# Nanobody substitutions at a helix-and-loop site on a copper chaperone

A surface that mixes aliphatic, polar and charged groups poses a problem of balance: a binder must bury hydrocarbon while finding partners for the polar groups it screens from water. The target here, a copper chaperone from Eubacteriales (possibly one domain of it), presents such a surface to a nanobody. All structures and outcomes below are predictions, with no experimental measurements behind them.

Target sequence: MKEIIMELEDLSCPVCAQKVNDALKNVAGVENVDVSFNTGRAKVKFDPDRQSQDEIKKLVEKLGYGVKSIK

Starting nanobody: QVQLQESGGGLVQAGGSLRLSCAASGSDLSFHTMGWYRQAPGKEREFVAGIDWIGNTDYADSVKGRFTISRDNAKNTVYLQMNSLKPEDTAVYYCAVAKYLLLRIRELREEDFAYWGQGTQVTVSS

The predicted pose of the binder on its target:
Amino acid sequence: MKEIIMELEDLSCPVCAQKVNDALKNVAGVENVDVSFNTGRAKVKFDPDRQSQDEIKKLVEKLGYGVKSIK
Amino acid sequence: QVQLQESGGGLVQAGGSLRLSCAASGSDLSFHTMGWYRQAPGKEREFVAGIDWIGNTDYADSVKGRFTISRDNAKNTVYLQMNSLKPEDTAVYYCAVAKYLLLRIRELREEDFAYWGQGTQVTVSS
């Protein structure tokens, strides 16, 4: 399993954070998600054989949130 | 509560063409893998074609080179262009949408589909 933390732009409300969380939890190969509007971070644990951080980043960007960095 | 409505079926002579459409409502399906299955009378439902969210496709061997799956995310619609139709293509064709986002086409299995349309009849006469 691989774990990343994405620093998100414009994640400013609990409803927005919940929508991102719900989408990420429904991604193939994702095991665990924690999205915090307080910190603007999305922590995602996923199977690197089934999913990639680049595809997850693309999903977040298409949902309307910039990704400033990934650790 | 995704709703799927197939259209474009009908009666066509062997060698002819049809284009099936599957319009989705209730949710934006841009990030979903979508597919077409078919079921002839007395047979098991079988995979026809699938397309993932970035446009990679897969086809059953029996339809390769004759059928083309495509999608239009702006219309929330998936299509199946069926050329060089044969009597053995006669079936009810079902549109389906996978439950997981970003599912790779190579990992797609029938149990991954959560939403199914009502089906449209395709009949190919000899």

Numbering is sequential along each chain and follows no antibody scheme. At the start, binder residues 99 to 103 of CDR3 run past target N26, V27 and A28 and reach Q51, E55 and L59, while binder R104 and E107 meet target R50. In CDR1, F31 rests on target L59 and K62, and in CDR2, W53 lies against target E55 and K58. Each variant is compared with the parent sequence, meaning the best nanobody up to that point.

## CDR3 near target R50 and Q51

The first variant substitutes E to W at position 107, where the glutamate lies against target R50 and forms a salt bridge with it. Predicted binding is improved, and the variant becomes the parent sequence. W107 keeps the contact with R50, while binder R104 leaves target D49 and R50 for a salt bridge with target E55. Either the indole's contact with arginine or this rearrangement could contribute.

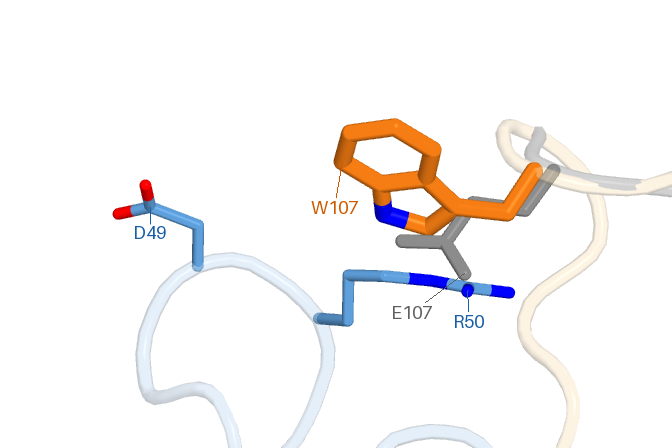
E to W at position 107 beside target D49 and R50, with the old side chain in gray, the new one in orange and target residues in blue. The close-ups each come from a single predicted structure, whose polar contacts are dashed; the text counts only contacts that most of the models share.

R to N at position 106 replaces a residue with no persistent target contact. Predicted binding is essentially unchanged, and the parent sequence is kept. The asparagine also finds no lasting partner, which suggests that this side chain contributes little.

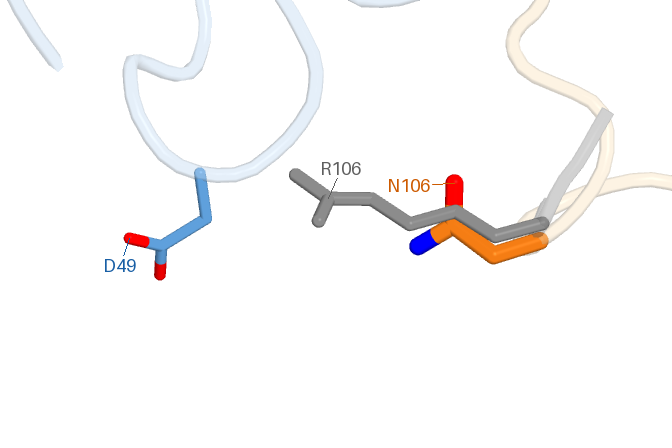
R to N at position 106, shown with target D49.

L to S at position 102 replaces a leucine that sits against target V27, Q51, E55 and L59 and makes a backbone hydrogen bond to Q51. Predicted affinity is much lower, so leucine stays. The model cannot place this variant reliably, plausibly because a small hydroxyl side chain leaves the nonpolar patch uncovered.

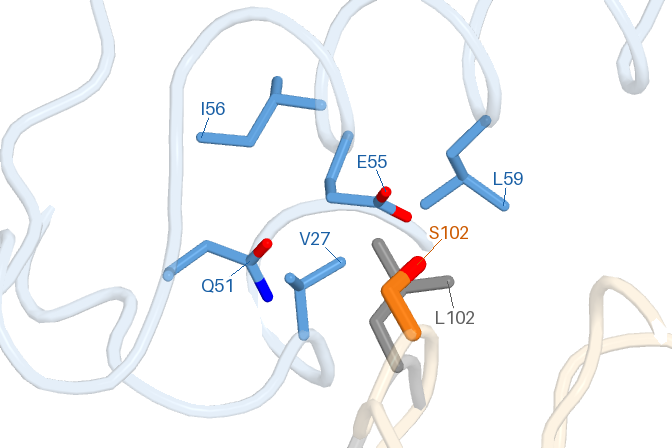
L to S at position 102 among target V27, Q51, E55, I56 and L59.

W to D at position 107 exchanges the indole lying on target R50 for a short acid. The variant comes out about level in the prediction, and W107 is retained. D107 only grazes R50, and the salt bridge from binder R104 to target E55 disappears. Neither the ring nor that bridge seems essential, and the contacts do not explain why aspartate matches tryptophan when glutamate does not.

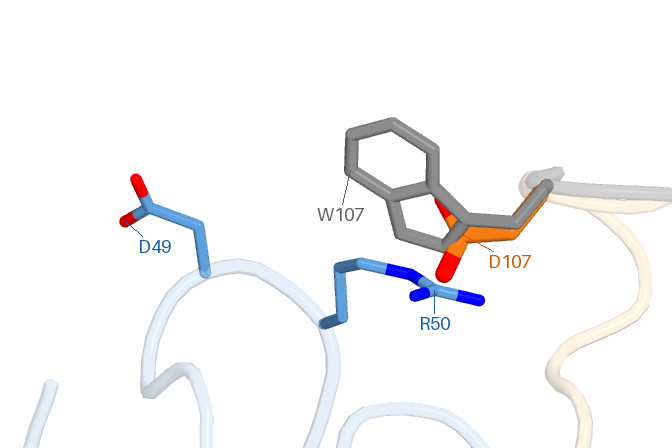
W to D at position 107 near target D49 and R50.

## CDR3 along target V27 and L59

L to Q at position 102 puts an amide in place of the leucine that touches target V27, Q51, E55 and L59. Predicted binding is reduced, and the substitution is dropped. Q102 keeps the backbone hydrogen bond to Q51 and adds one to the backbone of E55, but the packing is gone. The added bond apparently does not repay that loss.

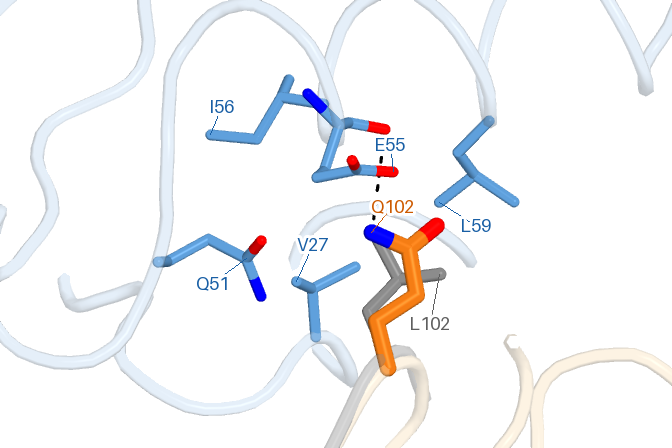
L to Q at position 102, with target V27, Q51, E55 and L59.

L to R at position 101 alters a residue that contacts target A23, N26 and V27 and pairs its backbone with those of N26 and A28. By the model, this variant is less likely to bind, and the parent sequence stands. R101 preserves the backbone pairing and the V27 contact but no longer packs against A23 or N26. A charged group probably suits this largely nonpolar spot poorly.

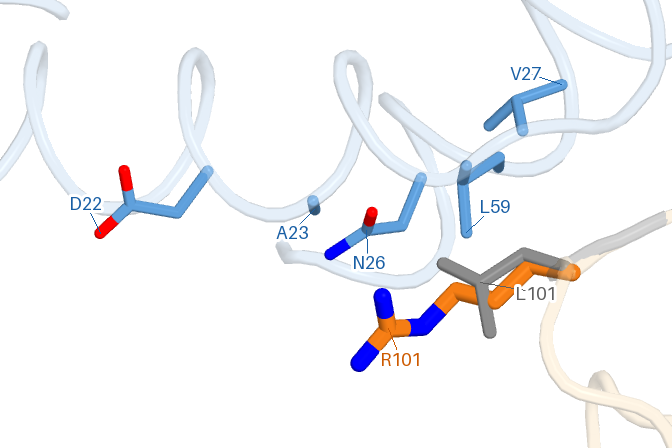
L to R at position 101 beside target D22, A23, N26, V27 and L59.

The next variant combines L to F at position 29, I to N at position 54 and L to G at position 102. Of the old residues, only L102 has steady contacts, on the patch around target V27 and L59. The variant comes out far behind in the prediction and is discarded. No reliable binding geometry emerges. The earlier results make the loss of L102 the likeliest cause, although the three effects are not separated here.

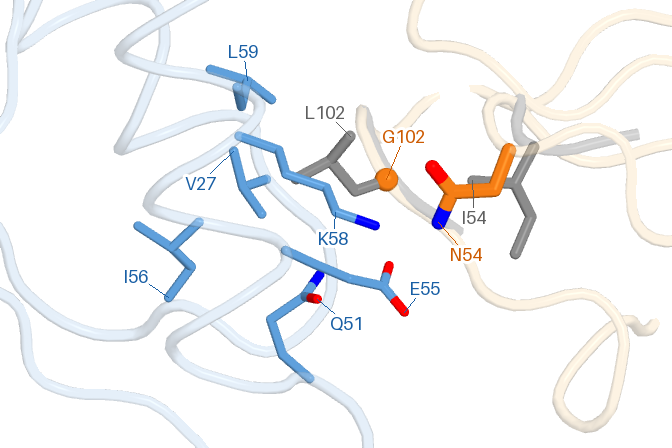
L to G at position 102 and I to N at position 54, with target V27, Q51, E55, K58 and L59.

L to I at position 102 moves the branch point of the side chain that meets target V27, Q51, E55 and L59. Predicted affinity is lower, and leucine is kept. Isoleucine retains those contacts and adds target I56, while binder W53 gains a hydrogen bond to E55 and binder R109 comes close to target R50. Repulsion between these arginines, or a poorer fit of the β-branched side chain, may outweigh the added contacts.

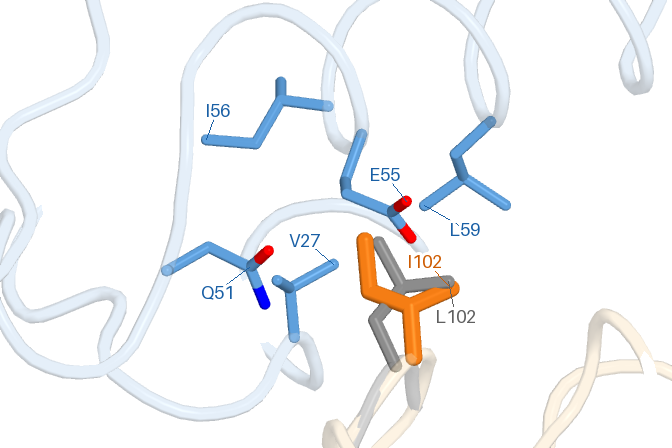
L to I at position 102 among target V27, Q51, E55, I56 and L59.

Three adjacent leucines then change together: L to W at position 101, L to F at position 102 and L to M at position 103. The first two flank target V27, and the third touches target A28. Predicted binding is greatly reduced, and none is adopted. The model finds no dependable arrangement of the complex. The aromatic rings may be too bulky, but no single substitution can be blamed.

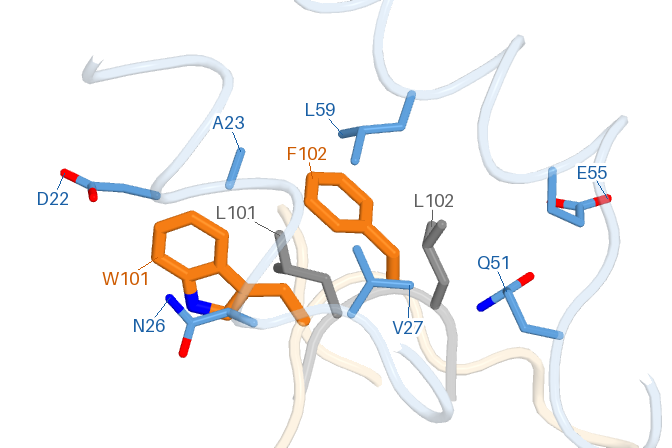
L to W at position 101 and L to F at position 102, with target A23, N26, V27, Q51, E55 and L59.

## The target loops at A28 and R50

W to R at position 107 replaces the indole against target R50 with a cation. The substitution is predicted to destabilize the complex strongly, so W107 remains. R107 forms a hydrogen bond to the backbone of target D49 but gives up the R50 contact. Since tryptophan and aspartate both fare much better, repulsion from R50 is a reasonable inference.

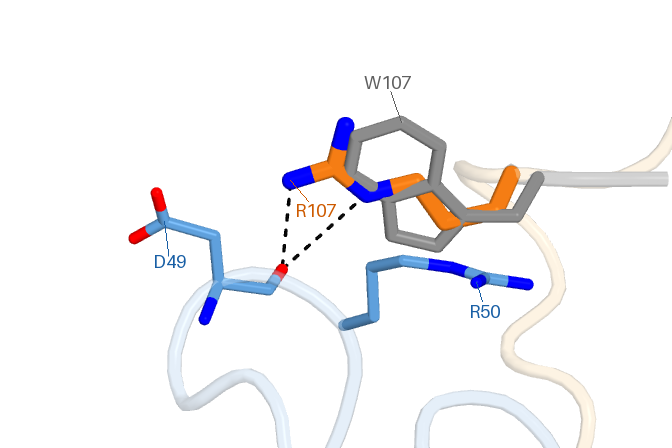
W to R at position 107 near target D49 and R50.

Y to E at position 100 puts an acid in place of a tyrosine resting on target A28. Predicted affinity is higher, and this variant becomes the parent sequence. E100 still touches A28 and also forms a salt bridge with target R50. The gain probably comes from adding a complementary charge while preserving the existing contact.

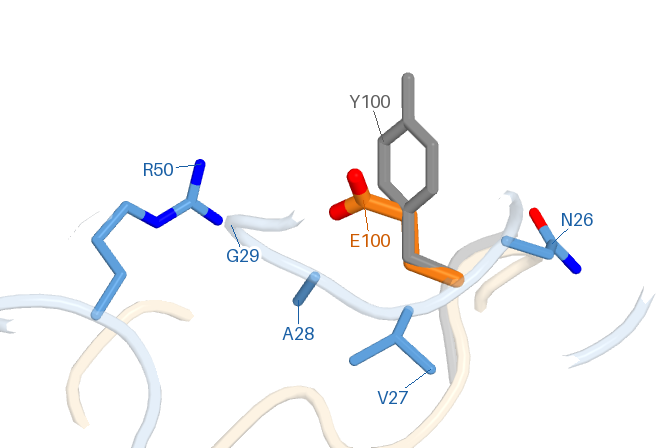
Y to E at position 100, with target N26, V27, A28 and R50.

Another variant carries I to V at position 54, E to K at position 100 and W to A at position 107. In the parent sequence, I54 brushes target E55, E100 contacts target A28 and R50, and W107 lies on R50. The variant is far less likely to bind, by the model, and is set aside. K100 keeps only the A28 contact, V54 and A107 have no steady partners, and binder R104 loses its bridge to E55. Losing both contacts with R50 while placing a cation nearby is a plausible combined cause.

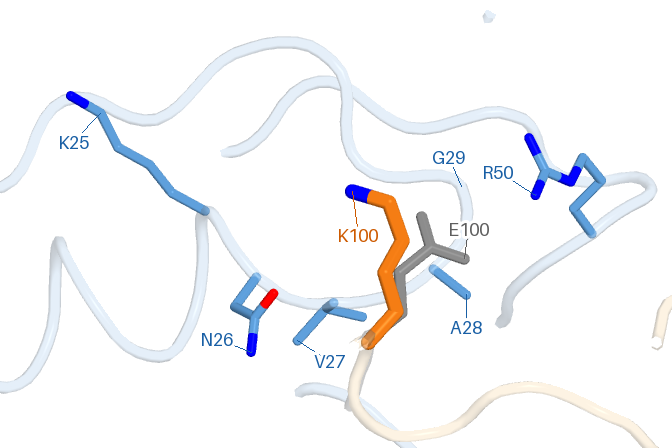
E to K at position 100 beside target K25, A28 and R50.

E to M at position 100, L to I at position 102 and L to S at position 103 are made together. They replace, respectively, the acid paired with target R50, the leucine on target V27 and L59, and the leucine on target A28. Predicted binding is sharply reduced, leaving the parent sequence in place. The complex cannot be modelled with confidence. Isoleucine at 102 is unfavorable alone, and the loss of charge and of nonpolar surface on either side may add to its cost.

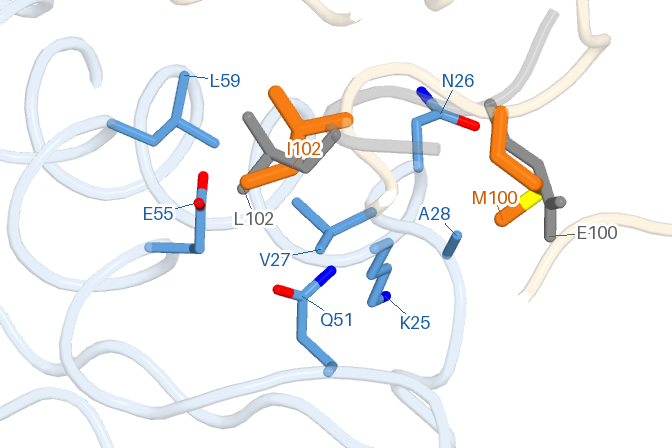
L to I at position 102 and E to M at position 100, with target V27, A28, Q51, E55 and L59.

## The target helix at E55 and L59

L to G at position 102, now by itself, removes the side chain lying against target V27, Q51, E55 and L59. Predicted affinity is much lower, and leucine again stays. The backbone hydrogen bond to Q51 survives, but binder L101 loses a contact it has with L59 in this parent sequence. Binder F31, W53 and R104 pick up contacts with target L63, L59 and Q51, respectively, which apparently cannot make up for the missing leucine.

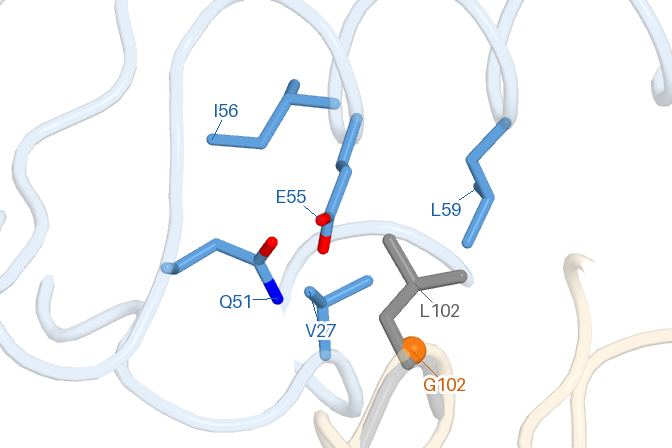
L to G at position 102 among target V27, Q51, E55, I56 and L59.

A further variant combines I to N at position 54, L to I at position 101 and F to N at position 113. Beforehand, I54 only skims target E55, L101 contacts target A23, N26, V27 and L59, and F113 has no lasting target contact. The variant comes out ahead in the prediction, and all three substitutions enter the parent sequence. N54 forms a hydrogen bond to E55, I101 keeps the backbone pairing and the contacts with V27 and L59, and N113 remains without a partner. Binder L102 stops packing against Q51, and binder R104 loses its bridge to E55. The new hydrogen bond may help, but no variant isolates its effect.

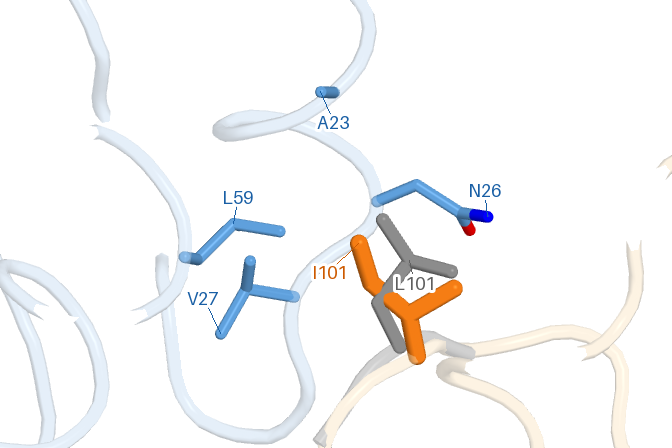
L to I at position 101 beside target A23, N26, V27 and L59.

I to V at position 101 shortens the side chain that touches target V27 and L59. Predicted binding is reduced, and isoleucine is retained. V101 keeps the backbone pairing and the V27 contact but no longer reaches L59. That lost reach probably matters more than the salt bridge from binder R104 to target E55, which returns.

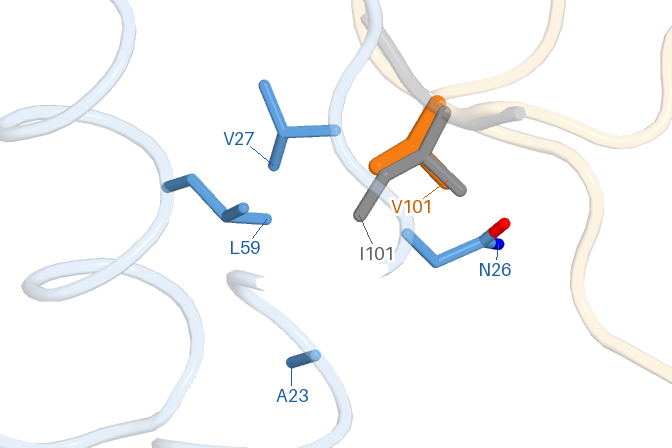
I to V at position 101, with target A23, N26, V27 and L59.

## The whole interface

The best design overall carries N54, E100, I101, W107 and N113. It comes out far ahead of the starting nanobody in the prediction, and its interface is modelled with confidence.

Final nanobody: QVQLQESGGGLVQAGGSLRLSCAASGSDLSFHTMGWYRQAPGKEREFVAGIDWNGNTDYADSVKGRFTISRDNAKNTVYLQMNSLKPEDTAVYYCAVAKEILLRIRWLREEDNAYWGQGTQVTVSS

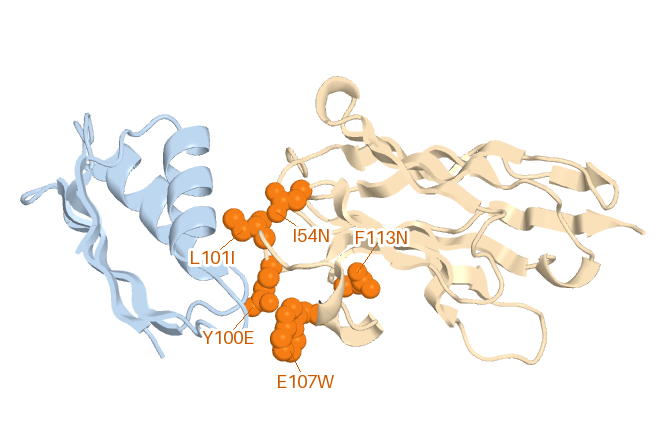
The final complex, with the target in pale blue, the binder in pale orange and side chains that differ from the start as orange spheres.

The predictions most clearly favor leucine at binder position 102, against target V27, E55 and L59. Beside it, position 101 is best served by isoleucine or leucine, aliphatic side chains able to reach V27 and L59 while the backbone pairs with target N26 and A28. Binder F31, W53, K99 and L103 supply surrounding contacts, though none is varied alone.

Near target R50, the predictions favor glutamate at binder position 100, although its salt bridge is not seen in the final model, and tryptophan or aspartate at 107. Asparagine at 54 offers target E55 a hydrogen bond, with support only from a combined variant. The choices to avoid are small, polar or β-branched residues at 102, arginine or valine at 101, the bulky combination tried at 101 to 103, and positive charge facing target R50.